Client: The target is a pyridoxamine 5'-phosphate oxidase N-terminal domain-containing protein from Pseudomonadota.

Target sequence: MKINDAIRADMENSVLCWLATVDDDGTPSVTPKEIFTSYGEEHIVIADIASSHSVHNAIARPKVCVSFVDVFRQKGFKLTGNARILAPGNADFQAFGADLLHMAGADFPIRNIIAVKIESVSRIWAPSYKLFPERSENERMQSAYATYGVQPV

Starting antibody Fv, numbered sequentially along each chain: VH: QVQLVQSGAEVKKPGASVKVSCKASGYTFTDHSINWVRQAPRQGLEWMGMIGTRAGVTRYAQKFKDRVTMTRDTSTSTVYMELSSLRSEDTAVYYCARDSYEIGVSDTLAYWGQGTLVTVSS VL: DIVMTQTPLSLSVTPGQPASISCRSSESLLNYFGYNLLYWYLHKPGQPPQLLIYLASKRYSGVPDRFSGSGSGTDFTLKISRVEAEDVGVYYCMQTMQLPFTFGGGTKVEIK

This is the structural model for those sequences.
């Protein structure tokens, strides 16, 4: 599966992605991650700075789901794939982690890279896209601003 | 399916160099590091180092640091391990290996090449 | 470097009987995430090594369930519940907790 420009745009417009993993007993766990980006056309990479629970799960059960939503445009993606944990000693750490290291800066040392090779892609739409297809994206954003009580700066 | 196919056996004199190739197929070459492991006759397995195939970053065991060079060619999906200043103790079977997506840590040796015998004759 | 010590050096086993191999590391192999970075390999003559057990206790795809791994920290065990002719070879433990990656000295398993 390939990451296209639509997926990249929605990543850039999303503050968080949500990493879904499975606990040892089969219970789902979903954790927000702030520092993530695409790597090439087939990977989403996530910085592991301080989270041990989602990494513990992904090591044992590498099939994971990553979702992200542009809350103002009310759309995003759900990506499934296989996670690999890249430690700093791994020869691929710097290649997979270059953009994440830049995004994190010196204040937040990255412990590991969570590299997810994408197997499937699903679009996430707010229901208004189907119910009110005539609305422009700007109209949807203005409605979202009102809902959140905010304005663009 | 993942395959790692290595170059054929070599006979070298002491002081020469050898360059063993490892051609990868069945996966995206630049997604995985390649490790090199050797086994001398009647000896155990010994990790020599690894190379990240996208950027060419290397990690060598200290024992080999001054004599080993690992490179890759992304256009042919091939990794090379060159060992210089050969000694009789370097007679061994040399293997390349990579990790598996089934395992959630990347530093495993799940897929192996067939091995390359290098004989250093006195 | 982490030193990996295997015992015994060799085993001679009657077909169908169990076998047990010990591996000890000079430092803990337990990582921050609760996994032991310890692996077991079988090396048969004329073949590359094959992965049997990863993360101390998990069987790799296609490995028969007569193989099991256990242990934590510095002390690990590989068990074969009923040794078969195809299990003959040299067994190695390996750690990836730190560079350089290191193997145990090997345990040769033979059929009586």
């Amino acid at each position: 599966m390939k990451i296209n420009d639509a997926i990249r745009a929605d990543m850039e417009n999303s503050v968080l992605c949500w990493l879904a993993t499975v606990d040892d007993d089969g219970t789902p766990s979903v954790t927000p991650k702030e520092i993530f980006t695409s790597y090439g056309e087939e990977h989403i990479v996530i910085a592991d700075i301080a989270s041990s629970h989602s990494v513990h799960n992904a090591i044992a059960r590498p099939k994971v789901c990553v979702s992200f939503v542009d809350v103002f445009r009310q759309k995003g993606f759900k990506l499934t794939g296989n996670a690999r944990i890249l430690a700093p000693g791994n020869a691929d750490f710097q290649a997979f982690g270059a953009d994440l290291l830049h995004m994190a800066g010196a204040d937040f040392p990255i412990r590991n890279i969570i590299a997810v090779k994408i197997e499937s892609v699903s679009r996430i739409w707010a229901p208004s896209y189907k119910l009110f297809p005539e609305r422009s994206e700007n109209e949807r954003m203005q409605s979202a601003y009102a809902t959140y009580g905010v304005q663009p700066v | 399916q993942v395959q790692l196919v290595q170059s054929g056996a070599e006979v070298k004199k002491p002081g020469a160099s050898v360059k063993v190739s490892c051609k990868a197929s069945g996966y995206t070459f630049t997604d995985h590091s390649i490790n090199w492991v050797r086994q001398a006759p009647r000896q155990g397995l010994e990790w020599m180092g690894m190379i990240g195939t996208r950027a060419g970053v290397t990690r060598y065991a200290q024992k080999f640091k001054d004599r080993v060079t690992m490179t890759r060619d992304t256009s042919t999906s091939t990794v090379y391990m060159e060992l210089s200043s050969l000694r009789s103790e370097d007679t061994a079977v040399y293997y390349c290996a990579r990790d598996s997506y089934e395992i959630g840590v990347s530093d495993t040796l799940a897929y192996w090449g067939q091995g390359t015998l290098v004989t250093v004759s006195s | 470097d982490i030193v990996m010590t295997q015992t015994p050096l060799s085993l001679s086993v009657t077909p169908g009987q169990p076998a047990s191999i010990s591996c000890r590391s000079s430092e803990s192999l337990l990582n921050y995430f609760g996994y032991n970075l310890l692996y077991w390999y079988l090396h048969k003559p004329g073949q590359p090594p094959q992965l049997l057990i990863y993360l101390a206790s998990k069987r790799y795809s296609g490995v028969p369930d007569r193989f099991s791994g256990s242990g934590s920290g510095t002390d690990f065990t590989l068990k074969i519940s009923r040794v078969e002719a195809e299990d003959v070879g040299v067994y190695y433990c390996m750690q990836t907790m730190q560079l350089p990656f290191t193997f145990g000295g090997g345990t040769k398993v033979e059929i009586k």

Consultant: All structures and outcomes here are computed predictions, not experimental measurements.

Client: What does heavy-chain M50T do to affinity for the target?

Consultant: It raises predicted affinity, so it enters the parent sequence. In CDR-H2, methionine rests against target A91, which the shorter threonine only grazes. Heavy-chain H32 gains a hydrogen bond to target R84, while light-chain Y35 loses one to target H56. The smaller residue may let the loops settle differently, but these contacts don't clearly explain the gain.

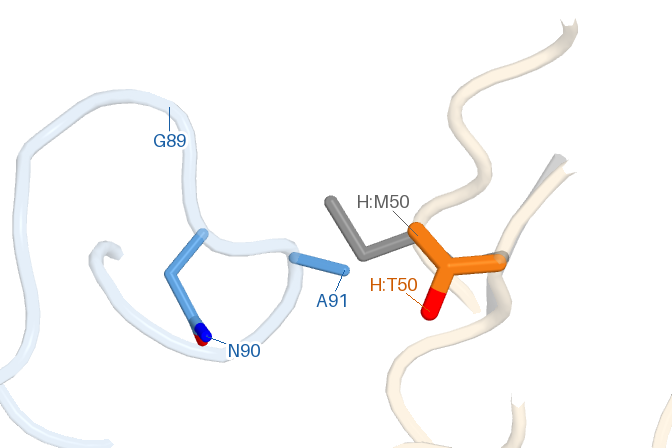
Heavy-chain M50T, with the old side chain in gray, the new one in orange, and target G89, N90 and A91 in blue. Only one of the repeated predictions is pictured each time, with dashes for its possible hydrogen bonds; the text goes by what most predictions agree on, which may be fewer bonds.

Client: If the heavy-chain V105Y mutant is built, does it beat the parent sequence?

Consultant: The predictions say yes, and the change is carried forward. Valine at this CDR-H3 position contacts target I59, whereas tyrosine lies against both I59 and I85. Its broad ring probably covers more of that hydrophobic patch.

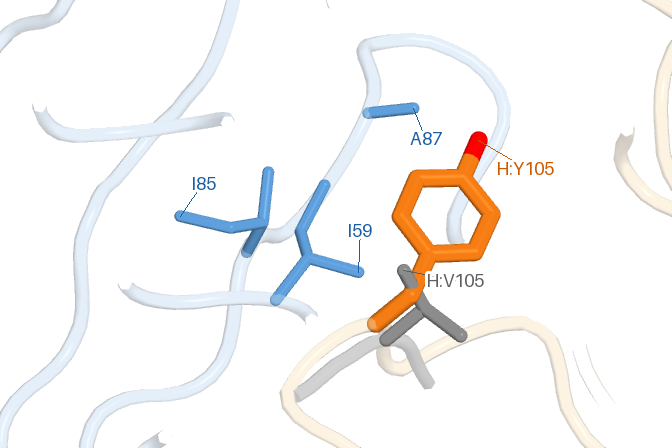
Heavy-chain V105Y beside target I59, I85 and A87.

Client: Is the heavy-chain G52Y mutant worse at binding than the parent sequence?

Consultant: Yes, it is predicted to be far worse, so glycine stays. This CDR-H2 residue just brushes target A91 and D92, and with tyrosine there is no reliable model of the complex. A ring may simply not fit there.

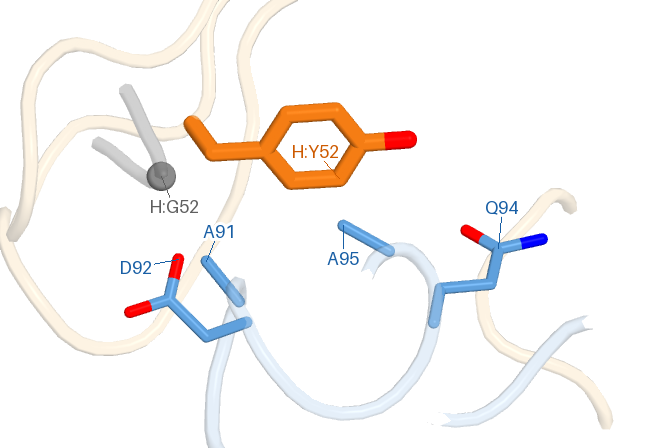
Heavy-chain G52Y with target A91, D92, Q94 and A95.

Client: With heavy-chain D99P, does the binder hold the target more firmly?

Consultant: No, its predicted hold is much weaker, and we keep aspartate. Its salt bridge from CDR-H3 to target R84 disappears, and proline makes no lasting contact. Heavy-chain S33 also loses a hydrogen bond to target D92, and heavy-chain V57 its packing against target A91. Both the missing charge and proline's rigid backbone could contribute.

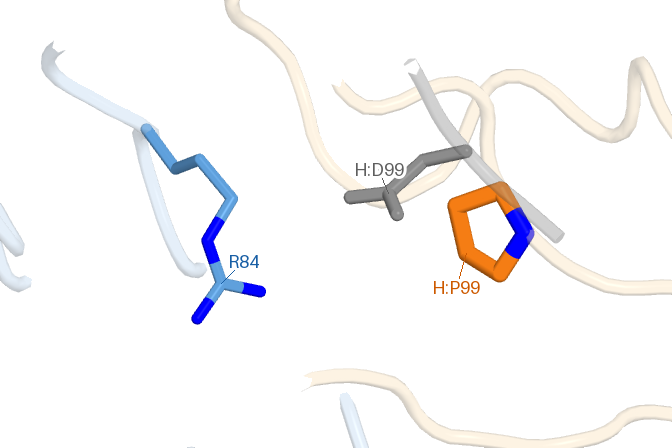
Heavy-chain D99P and target R84.

Client: How does heavy-chain T53S affect affinity?

Consultant: Predicted affinity holds about steady, so the parent sequence stands. Either residue in this CDR-H2 position only skims target D92. Neighbouring heavy-chain R54 loses its packing against target A95, but neither that contact nor threonine's methyl group seems to matter much.

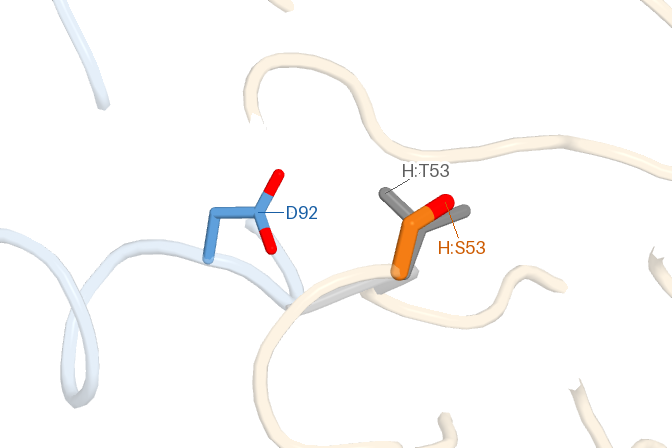
Heavy-chain T53S next to target D92.

Client: Would a light-chain Y32R mutant outdo the parent sequence?

Consultant: Probably not; it is predicted to fall short and is set aside. The CDR-L1 tyrosine hydrogen-bonds to target D48 and N112 and leans on R111. Arginine forms a salt bridge with target D48, but gives up the N112 bond and brings positive charge close to R111. Those costs apparently outweigh the new attraction.

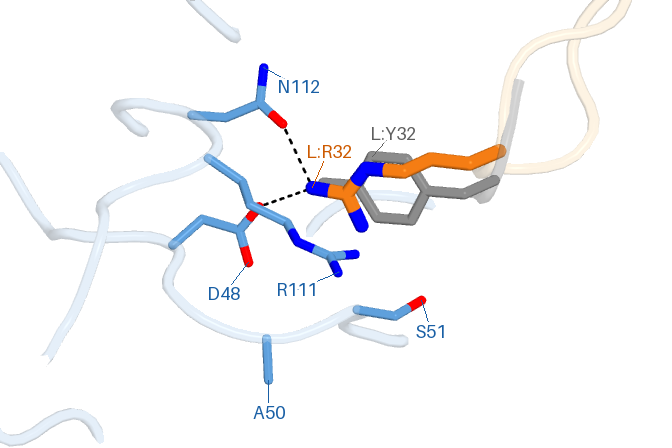
Light-chain Y32R among target D48, R111 and N112.

Client: Does the heavy-chain Y105N mutant bind less well than the parent sequence?

Consultant: Yes, modelled binding is worse, so tyrosine remains. Its ring covers target I59 and I85, while the small, polar asparagine hardly reaches I59. Among other shifts, heavy-chain S106 loses its backbone-to-backbone hydrogen bond with target I85, suggesting that the ring also helps seat CDR-H3.

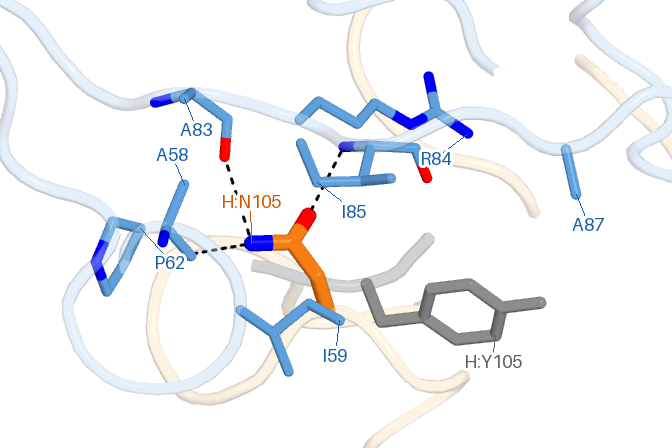
Heavy-chain Y105N with nearby target residues including I59, I85 and A87.

Client: Does light-chain F33M give the binder a firmer grip?

Consultant: No, the computed grip is far weaker, and phenylalanine is retained. Both CDR-L1 residues touch target V55 and hydrogen-bond through their backbone to target H56, but methionine loses the packing against target I59. Some heavy-chain contacts with target G89, D92 and A95 also go, though others form with K117. A rigid ring may brace this helix better than a flexible chain.

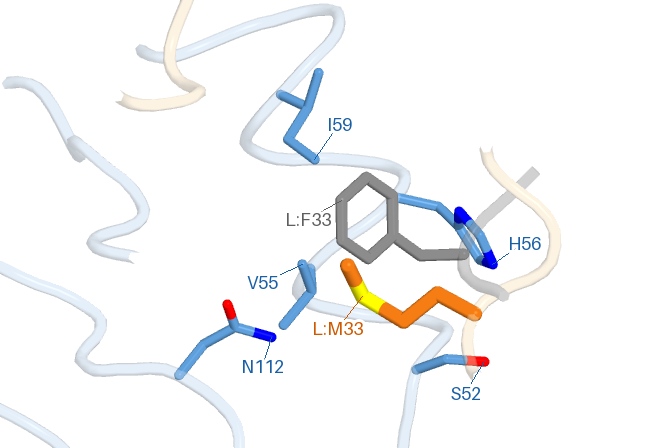
Light-chain F33M beside target V55, H56 and I59.

Client: What happens to affinity with heavy-chain D31L?

Consultant: It drops sharply in the predictions, so the change is left out. The CDR-H1 aspartate forms a salt bridge with target K117, contacts target H43, and bonds through its backbone to target R84. Leucine would remove possible repulsion from nearby target E42, yet yields no trustworthy binding arrangement. A hydrophobic residue seems poorly suited to this charged patch.

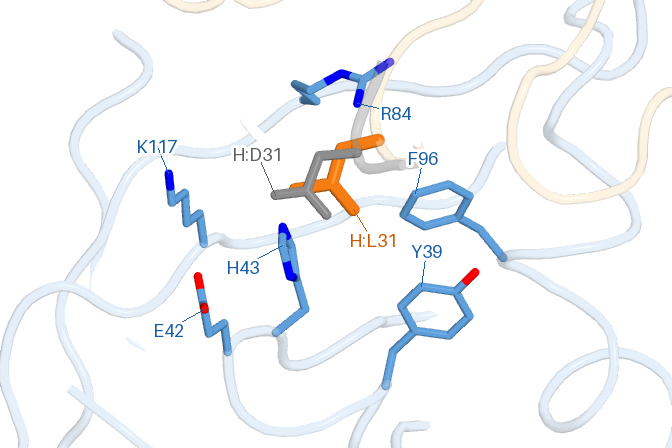
Heavy-chain D31L amid target E42, H43, R84 and K117.

Client: If the heavy-chain S106Y mutant is made, does it surpass the parent sequence?

Consultant: It is expected to fall far short, so serine stays. From CDR-H3, serine hydrogen-bonds to the backbone of target I85 and to target N90. The tyrosine mutant cannot be placed confidently on the target, plausibly because its bulk disrupts that close approach.

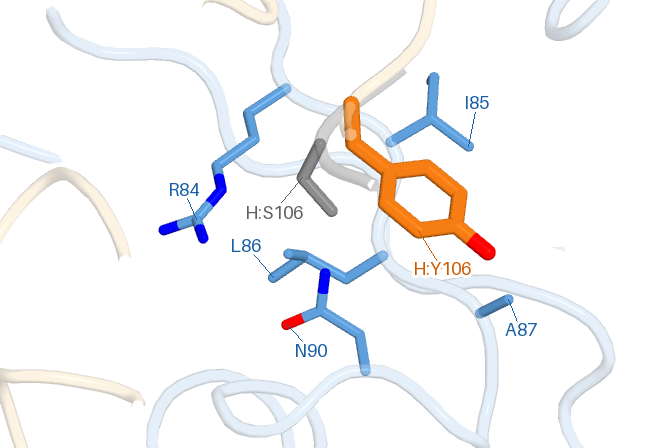
Heavy-chain S106Y alongside target I85, L86 and N90.

Client: Is the light-chain G34H mutant a poorer binder than the parent sequence?

Consultant: Yes, it is predicted to be poorer and isn't kept. The CDR-L1 glycine lightly touches target H56, while histidine finds no stable partner. Heavy-chain Y101 loses packing against target N82 and R84, and heavy-chain R59 its bond to target G89. The local contacts explain little, though the added side chain might shift the binder.

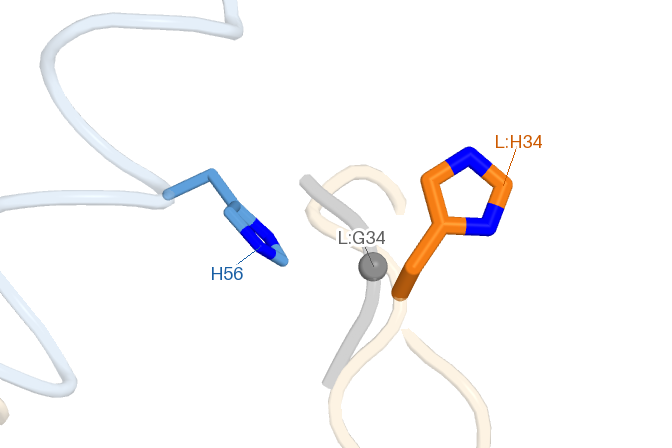
Light-chain G34H and target H56.

Client: With heavy-chain S33Q, is the target held more tightly?

Consultant: Yes, the predicted hold is tighter, and the change joins the parent sequence. Serine in CDR-H1 bonds to target D92 through both backbone and side chain. Glutamine keeps only the backbone bond, but also lies against target N90 and hydrogen-bonds to the backbone of target A91. Heavy-chain R54 gains a bond to target D92, and heavy-chain R59 adds contacts with target P88 and A91. The longer polar side chain appears to engage more of this loop.

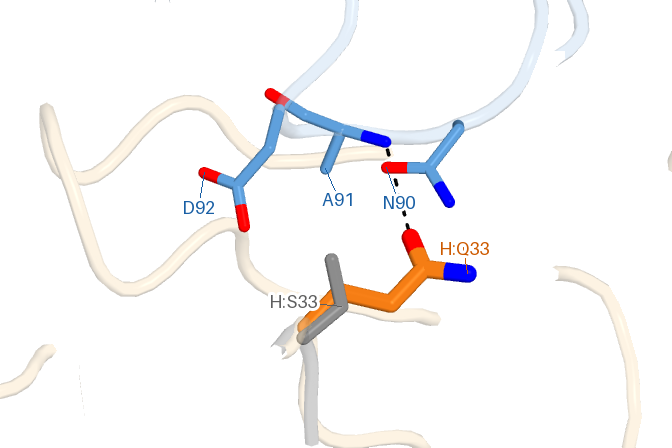
Heavy-chain S33Q beside target N90, A91 and D92.

Client: What does heavy-chain D107S do to affinity?

Consultant: It greatly lowers predicted affinity, so aspartate remains. That CDR-H3 residue only grazes target A87 and N90, and serine makes no consistent contact. However, heavy-chain G104 and S106 lose backbone bonds to target I59 and I85 respectively, and heavy-chain Y101 loses packing against target N82. Aspartate may therefore support the loop's shape.

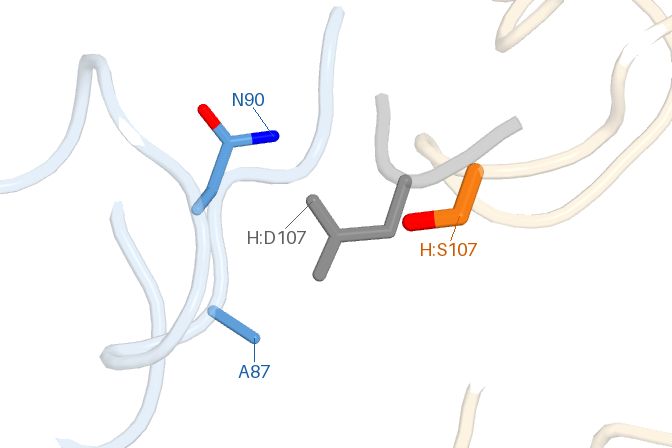
Heavy-chain D107S with target A87 and N90.

Client: Would heavy-chain Y105N beat the parent sequence now that it carries heavy-chain Q33?

Consultant: No, here it is predicted to fall far behind, and tyrosine stays. The ring now spans target I59, I85 and A87, whereas asparagine merely brushes the isoleucines. Hydrogen bonds from heavy-chain R54 to target D92 and light-chain Y32 to target D48 also vanish. Lost hydrophobic coverage is again the likely cause.

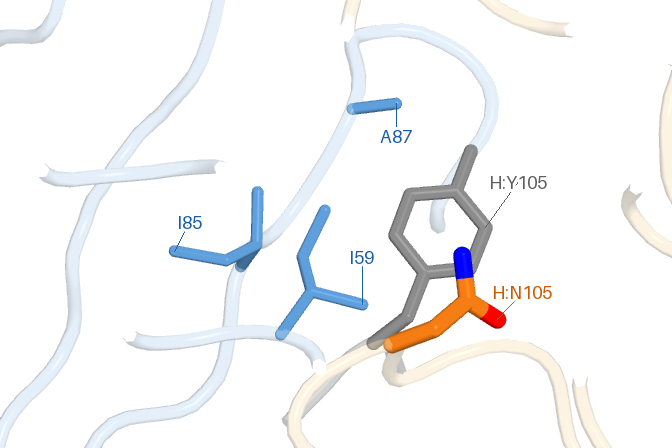
Heavy-chain Y105N beside target I59, I85 and A87.

Client: Is the heavy-chain D99Y mutant worse than the parent sequence?

Consultant: Yes, predicted binding is much worse, so the parent sequence stands. Tyrosine cannot reproduce aspartate's salt bridge to target R84, and no dependable complex emerges. Since proline also fares badly here, the charge probably matters, although crowding may contribute.

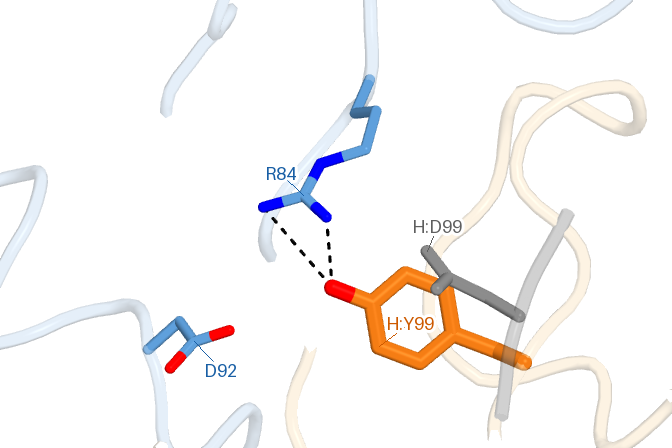
Heavy-chain D99Y with target R84 and D92.

Client: Which design is best overall?

Consultant: The one carrying heavy-chain S33Q+M50T+V105Y, which is predicted to bind far better than the start.

Its sequence: VH: QVQLVQSGAEVKKPGASVKVSCKASGYTFTDHQINWVRQAPRQGLEWMGTIGTRAGVTRYAQKFKDRVTMTRDTSTSTVYMELSSLRSEDTAVYYCARDSYEIGYSDTLAYWGQGTLVTVSS VL: DIVMTQTPLSLSVTPGQPASISCRSSESLLNYFGYNLLYWYLHKPGQPPQLLIYLASKRYSGVPDRFSGSGSGTDFTLKISRVEAEDVGVYYCMQTMQLPFTFGGGTKVEIK

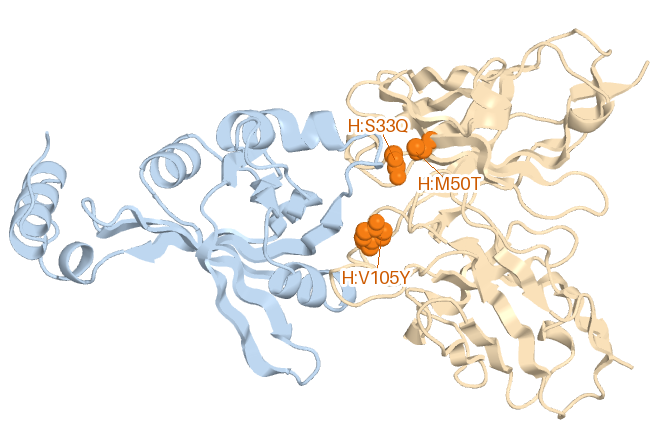
The whole final complex, with the target pale blue, the binder pale orange, and the side chains of heavy-chain S33Q+M50T+V105Y as orange spheres.

Client: What does this target want from a binder?

Consultant: The predictions favor aromatic rings on its hydrophobic surface: heavy-chain Y105 over target I59, I85 and A87, and light-chain F33 against target V55 and I59. They favor acidic heavy-chain D31 and D99 opposite target K117 and R84 respectively, and neutral, hydrogen-bonding light-chain Y32 where target D48 and R111 present mixed charges.

Along the target's stretch from I85 to D92, the preference is for hydrogen bonds from side chains of suitable length: short serine at heavy-chain 106 and longer glutamine at heavy-chain 33. Nearby, threonine is favored over methionine at heavy-chain 50, while heavy-chain 53 accepts threonine or serine.

The predictions argue against bulky rings in place of heavy-chain G52, heavy-chain S106 or light-chain G34, against positive charge beside target R111, and against giving up either salt bridge or the aromatic packing. They also favor keeping heavy-chain D107, which makes little contact itself but seems to position the residues that do.